# Minibinder designs against Gll3862

Target, the Gll3862 protein of Gloeobacter violaceus: MQRALWMLLPLALGWGLSGTAAGALTLRVAIGSPSRTKSITVTHPAKLVTRIGKIHELAPGRWFTLDTTHAGTVELSKDAYILVGERWYPGVVEFHPVGDKLLAINLVELETYL

Starting binder: DDSFESEPISESKLIRFYKNAREAGEKAIRARKSGGKSSSEYKEYLREFEGYKLLIKAVMKDSGDDKEVQKKAKEFLKELDALEKKL

Structure prediction before any mutation:
Amino acid sequence: MQRALWMLLPLALGWGLSGTAAGALTLRVAIGSPSRTKSITVTHPAKLVTRIGKIHELAPGRWFTLDTTHAGTVELSKDAYILVGERWYPGVVEFHPVGDKLLAINLVELETYL
Amino acid sequence: DDSFESEPISESKLIRFYKNAREAGEKAIRARKSGGKSSSEYKEYLREFEGYKLLIKAVMKDSGDDKEVQKKAKEFLKELDALEKKL
């Protein structure tokens, strides 16, 4: 459940570069290991925004194969998930080139509870 | 070249998604019994179940012209709805 991620993160510092007094921390969690391609699908409409700003539409229920030319970021709407390989992720997934391979990273935000 | 292509989800993948969803749901039930609904194991399997169920719904919407996919997706969703009541 996406709410569980929020419950797991509230006490961290580091403030994900935000700098608030209570702070918000963004954790960058690697998804598996680098591979030449990544296969993904989404539960709801989403966009892959590449590092050069190109936008690829991700239609739900379809299978997409990414290589290093698709390095970029997918930001999911509330209650949406992305399947990367064999696991489901909420929030934000970044695809970074590492040589001729892609590394997928899930961004997990911590928020101090007030 | 910025060619970016998608593939429709095949019937065989749809069946695999259903099996994965059932397996995740059954694992979630076991995790609830051993560690409760607050356990990270339960929450992880529940997310997996929900993801595959939502994906099957999306495949059904994307495959409106394929009667066999539509029939299977509807049957799978009925079974998963029943399983969800036990979660």

All structures and binding effects described here were predicted by computation, and none was measured.

1. Under E5A/E7D/E50D/Y52R, the interface was predicted to become far weaker than in the starting binder, which remained the reference. On the binder's second helix, the shorter Asp50 lost Glu50's hydrogen bond to target Tyr81. Arg52 lay against target Trp88, as the tyrosine had, and bonded to the backbone of target Glu86. Binder Asp7 kept the backbone bond to target Trp63. No single swap could be blamed.

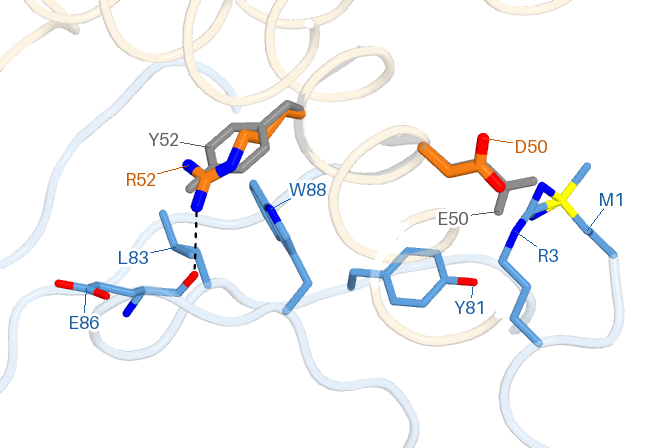
Y52R and E50D near target Tyr81, Leu83, Glu86 and Trp88, with old side chains gray, new ones orange and target residues blue. In every panel, a dashed line is a polar contact in that particular model; only those that persist from model to model count as bonds in the text.

2. What D2S/E50I/L55Y/A58F did, basically, was reduce predicted binding sharply. The binder's new rings reached further, Tyr55 adding target Gly61 and Phe58 adding target Thr43, but binder Ile9 came away from target Arg62 and Trp63. Extra bulk on the helix may have unsettled the binder's N-terminal loop.

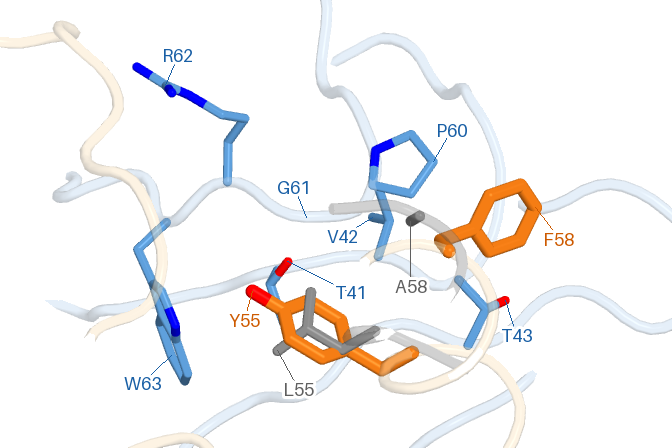
L55Y and A58F beside target Thr41, Thr43, Pro60 and Gly61.

3. D2E/I9S was a predicted loss for binding. Binder Ile9 had rested on target Gly61, Arg62 and Trp63, whereas the small, polar serine held none of them. Binder Phe4 also lost target Leu48, His56 and Leu58. Since position 2 made no lasting contact in either form, the missing isoleucine was the likelier cause.

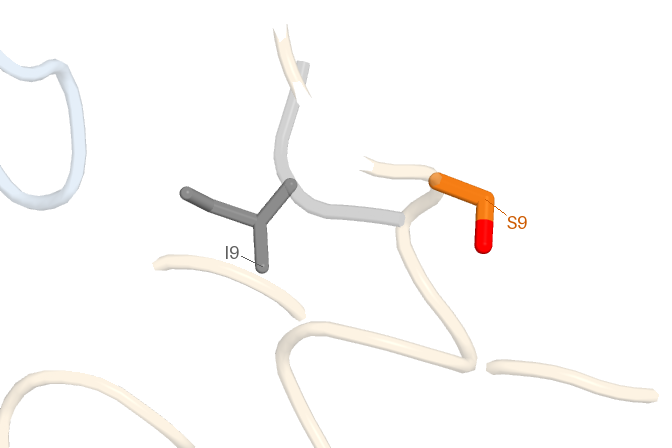
I9S, with the old binder laid onto the new pose and no target residue near enough to draw.

4. The F4K/R47P/Y52K/A58E variant showed greatly reduced binding in the prediction and could not be placed reliably on the target, leaving no new contacts to read. In the reference, binder Phe4 sat among target Leu48, His56, Leu58, Phe64, Leu66 and His70. A charged lysine would plausibly suit that largely nonpolar pocket poorly, and Pro47 may also have disturbed the binder's helix.

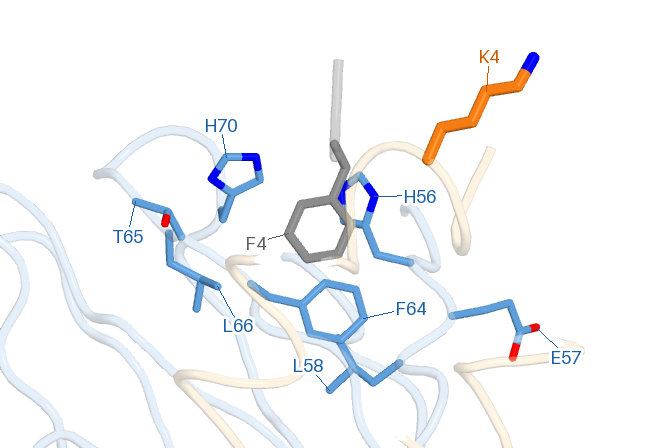
F4K laid onto the earlier pose, among target His56, Leu58, Phe64, Leu66 and His70.

5. F17W/K43P in the binder, compared with the reference, produced looser predicted binding. Binder Phe17 had leaned on target Trp63, but the larger tryptophan only grazed target Thr41. Position 43 had no stable contact before or after, though a proline there could have strained the second helix.

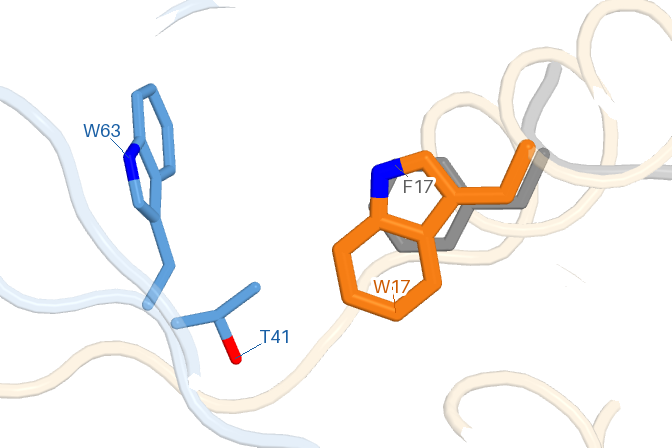
F17W with target Thr41 and Trp63.

6. Under S6V/E7P/E44Q/G51N, the modelled interface became neither clearly stronger nor weaker, and the reference stayed. Binder Val6 and Pro7 gave up hydrogen bonds to target Arg62 and Trp63, respectively, but lay against those residues. Binder Asn51 reached target Thr43, Tyr81 and Trp88, which glycine had hardly met. The pose shifted, and new packing perhaps offset the lost bonds.

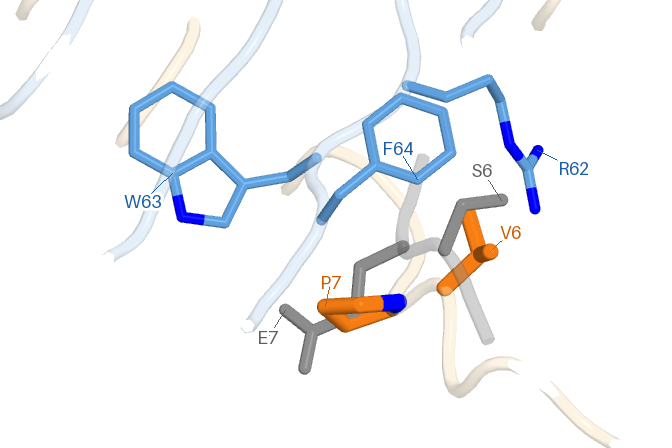
S6V and E7P along target Arg62, Trp63 and Phe64.

7. What I9S/E50D/L55M/D62Y did was reduce computed binding. Binder Ser9 again made no lasting contact, and neutral Tyr62 could not keep the aspartate's salt bridge to target Arg62. Binder Met55 spread onto target Val42, Thr43 and Pro60, but the pose moved and binder Phe4 lost part of its pocket.

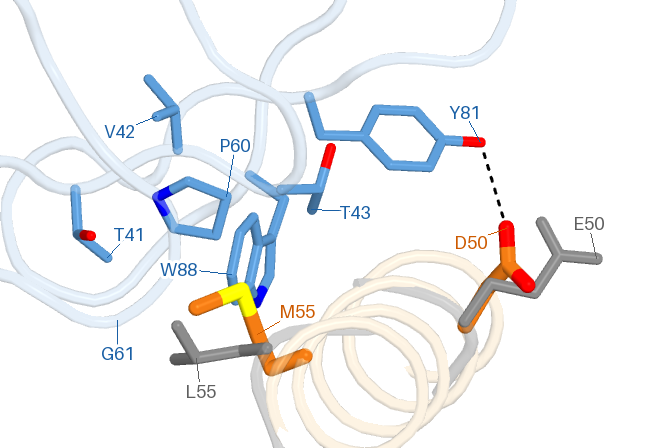
L55M and E50D with target Val42, Thr43, Pro60, Tyr81 and Trp88.

8. K13R/L46G/E50A/V59A was a loss for modelled binding. Binder Arg13 settled onto target Trp63, while Ala50 lost the bond to target Tyr81 and Ala59 scarcely reached target Gly61. Trimming the second helix's side chains, and adding a flexible glycine, may have cost more than the arginine offered.

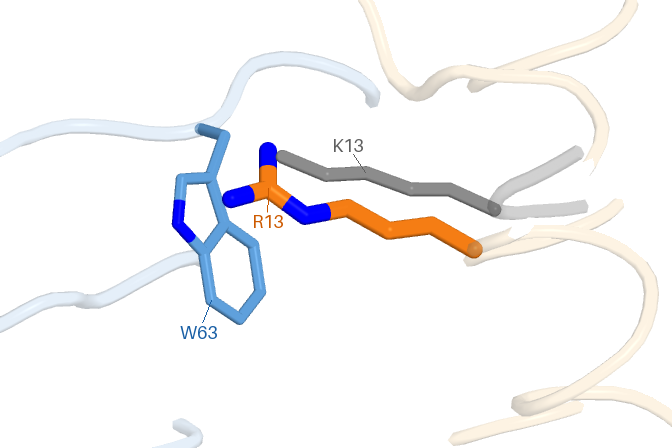
K13R beside target Trp63.

9. The I9L/F17M/R47K/L54R variant showed much poorer predicted binding, and no dependable pose emerged. Binder Leu54 had covered target Thr43, His44 and Tyr81, where a charged arginine might be hard to bury. The other swaps also changed contacting side chains, so the cause stayed open.

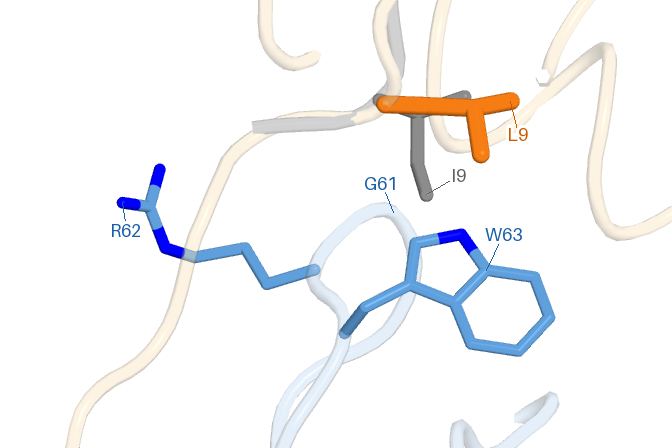
I9L with target Gly61, Arg62 and Trp63.

10. Compared with the reference, F4I/P8V/I9V/E50P produced far looser computed binding. Binder Ile4 stayed in the pocket but fell short of target Leu48 and Leu58, which the phenyl ring had reached. Valines 8 and 9 only brushed the target loop around Arg62. Shallower packing and a proline within the binder's helix were both plausible costs.

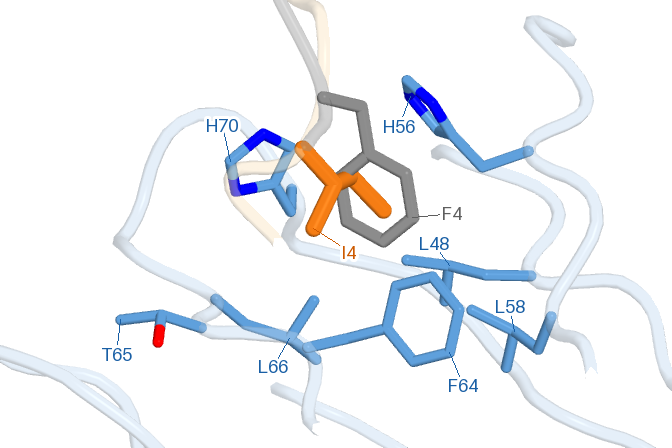
F4I among target Leu48, His56, Leu58, Phe64, Leu66 and His70.

11. Under S6L/K13E/K43R/L54M, the interface was predicted to weaken. Binder Leu6 kept target Phe64 but lost the serine's hydrogen bond and packing with target Arg62. Binder Met54 held target Thr43 and Tyr81 while losing His44. A new hydrogen bond from binder Glu13 to target Trp63 apparently did not compensate.

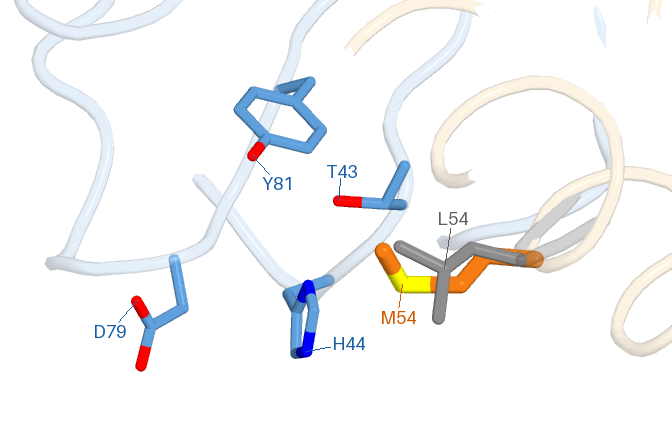
L54M near target Thr43, His44, Asp79 and Tyr81.

12. What K13T/F17I did, basically, was leave predicted binding as it was, and neither swap was kept. Binder Ile17 lost the phenylalanine's contact with target Trp63, while Thr13, a helical turn away, closed onto that same ring. One contact may have stood in for the other.

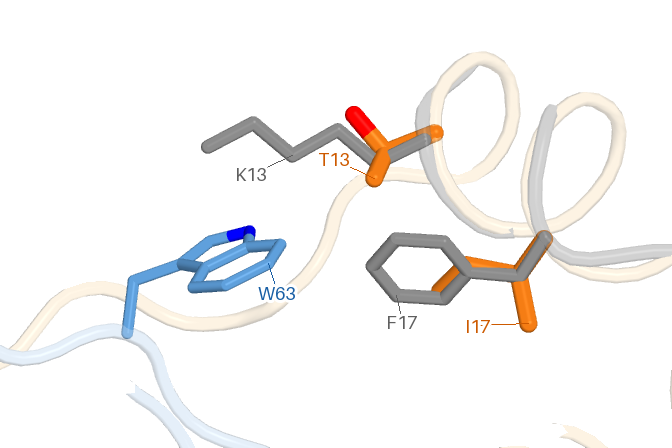
K13T and F17I beside target Trp63.

13. E5K/E50L was a predicted gain for binding and became the reference. Binder Lys5 only skimmed the target, as the glutamate had. Leu50 gave up the hydrogen bond to target Tyr81, which was evidently dispensable, and binder Arg47 gained one to the backbone of target Trp88. The swapped residues' own contacts did not explain the gain, although reduced negative charge or a steadier helix might have contributed.

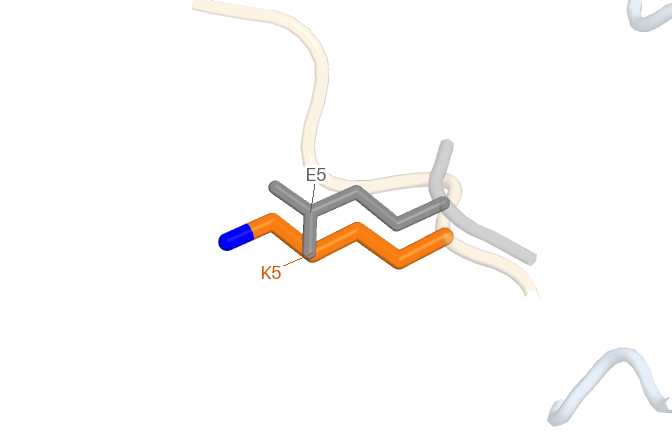
E5K, with no target residue close enough to be drawn.

14. The A58P variant showed improved binding in the prediction and was carried forward as the reference. Binder Pro58 rested on target Pro60, as alanine had, and binder Glu48 gained a hydrogen bond to the backbone of target Trp88. Proline often disrupts helices, but here its rigid ring may have fitted the target more snugly or adjusted how the helix lay.

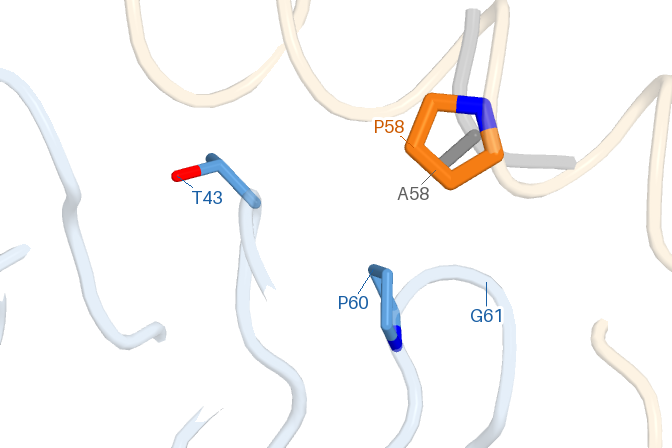
A58P with target Thr43, Pro60 and Gly61.

15. Y52W, set against this new reference, produced far looser predicted binding. The indole kept target Trp88 and added target Trp63 and Leu83. Elsewhere, binder Ser6 lost its hydrogen bond to target Arg62, and binder Lys13 and Val59 left target Trp63 and Gly61, respectively. The larger ring seemed to win local contacts at the expense of the wider fit.

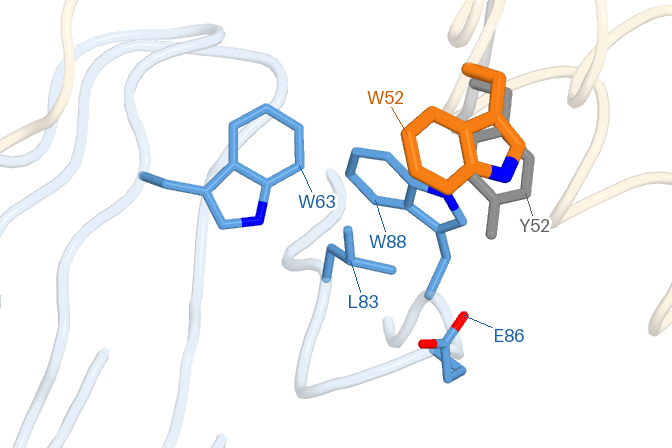
Y52W among target Trp63, Leu83, Glu86 and Trp88.

16. Under L54F, the computed interface became much weaker. Phenylalanine met the same target residues as leucine, namely Thr43, His44 and Tyr81. However, binder Glu48 lost its bond to the target Trp88 backbone, and binder Val59 and Asp62 lost packing against target Gly61 and Arg62. The stiff ring may have propped the helix away from the surface.

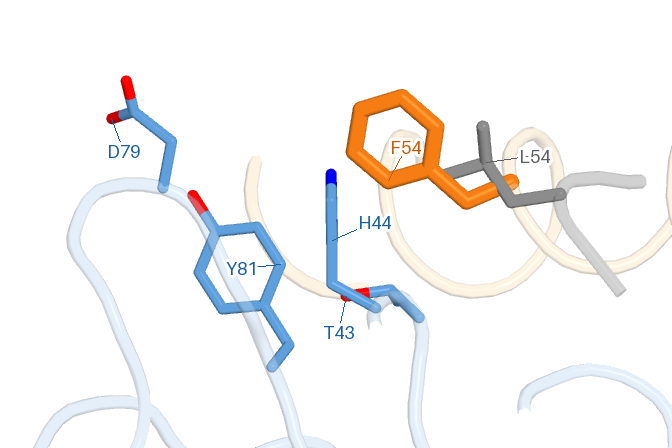
L54F beside target Thr43, His44, Asp79 and Tyr81.

17. What Y52L did was cut predicted binding steeply. Leucine still touched target Trp88, and the only contact lost was binder Glu48's packing on that residue, which hardly explained so large a drop. Together with design 15, this suggested that the site preferred a flat ring of tyrosine's size, perhaps with its hydroxyl.

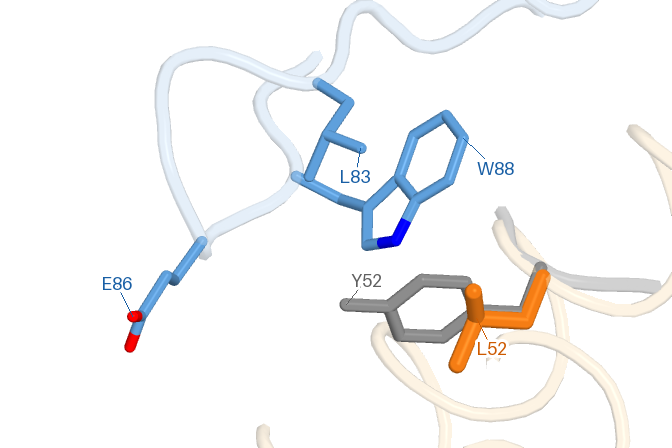
Y52L with target Leu83, Glu86 and Trp88.

18. E48D/V59I/G64D/V69I was a gain for modelled binding and became the reference. Binder Asp48 kept the glutamate's contacts with target Trp88 and added packing and a salt bridge with target Arg87. Binder Asp1 also paired with target Lys54. Binder Ile59 only grazed target Gly61, and positions 64 and 69 made no lasting contact. Asp48 was the likeliest contributor, but no design isolated it.

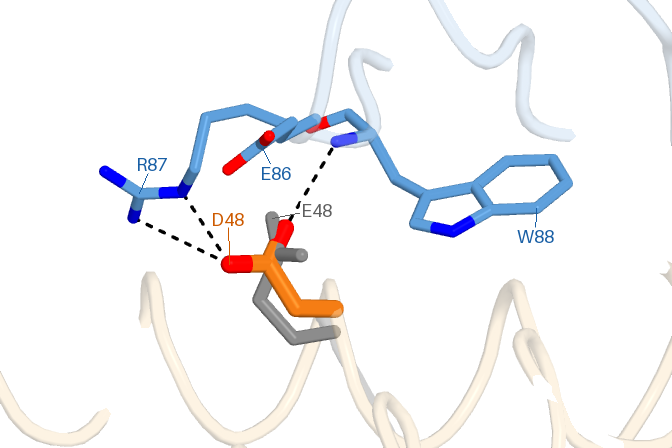
E48D next to target Glu86, Arg87 and Trp88.

19. The I9H variant showed greatly reduced predicted binding and was not kept. Binder Ile9 had lain against target Gly61 and Arg62, whereas the more polar histidine found no stable partner. The pose shifted, binder Asp1 lost target Lys54, and binder Phe4 lost target His56 and Leu58. This suggested that isoleucine helped seat the whole N-terminal loop.

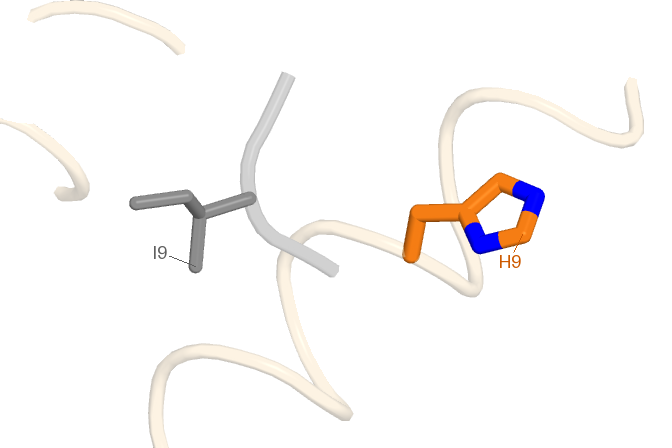
I9H, with the old binder laid onto the new pose and no target residue within drawing distance.

The best overall was design 18, which carried E5K/E48D/E50L/A58P/V59I/G64D/V69I and was predicted to bind far better than the start, with a confidently modelled interface.

Final binder: DDSFKSEPISESKLIRFYKNAREAGEKAIRARKSGGKSSSEYKEYLRDFLGYKLLIKPIMKDSDDDKEIQKKAKEFLKELDALEKKL

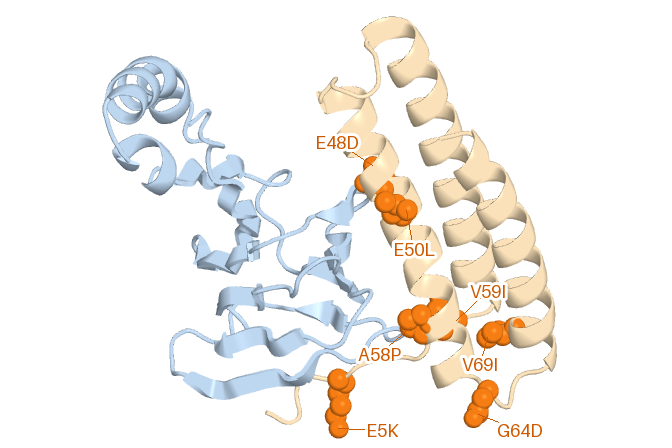
The final complex, with the target pale blue, the binder pale orange and side chains that differ from the start as orange spheres.

In the binder's N-terminal loop, the predictions favored aromatic Phe4 in the pocket around target Leu58 and Phe64, and branched, nonpolar Ile9 against target Gly61 and Arg62. Every design that replaced either fared worse, although only position 9 was changed alone. Between them, binder Ser6 and Glu7 hydrogen-bonded to target Arg62 and Trp63, in bonds that seemed exchangeable for packing.

On the second helix, the predictions favored Tyr52 against target Leu83 and Trp88, bonded to the target Glu86 backbone, along with medium-sized Leu54 on target Thr43 and Tyr81 and compact Pro58 on target Pro60. Support was less direct for Leu55 on target Thr41 and Trp88, for the short acids Asp48 and Asp62 opposite target Arg87 and Arg62, and for the binder's Lys5 and Leu50. The predictions argued against polar side chains at binder position 9, a larger ring or an aliphatic replacement at 52, and aromatic bulk at 54, even where a swap kept or added local contacts.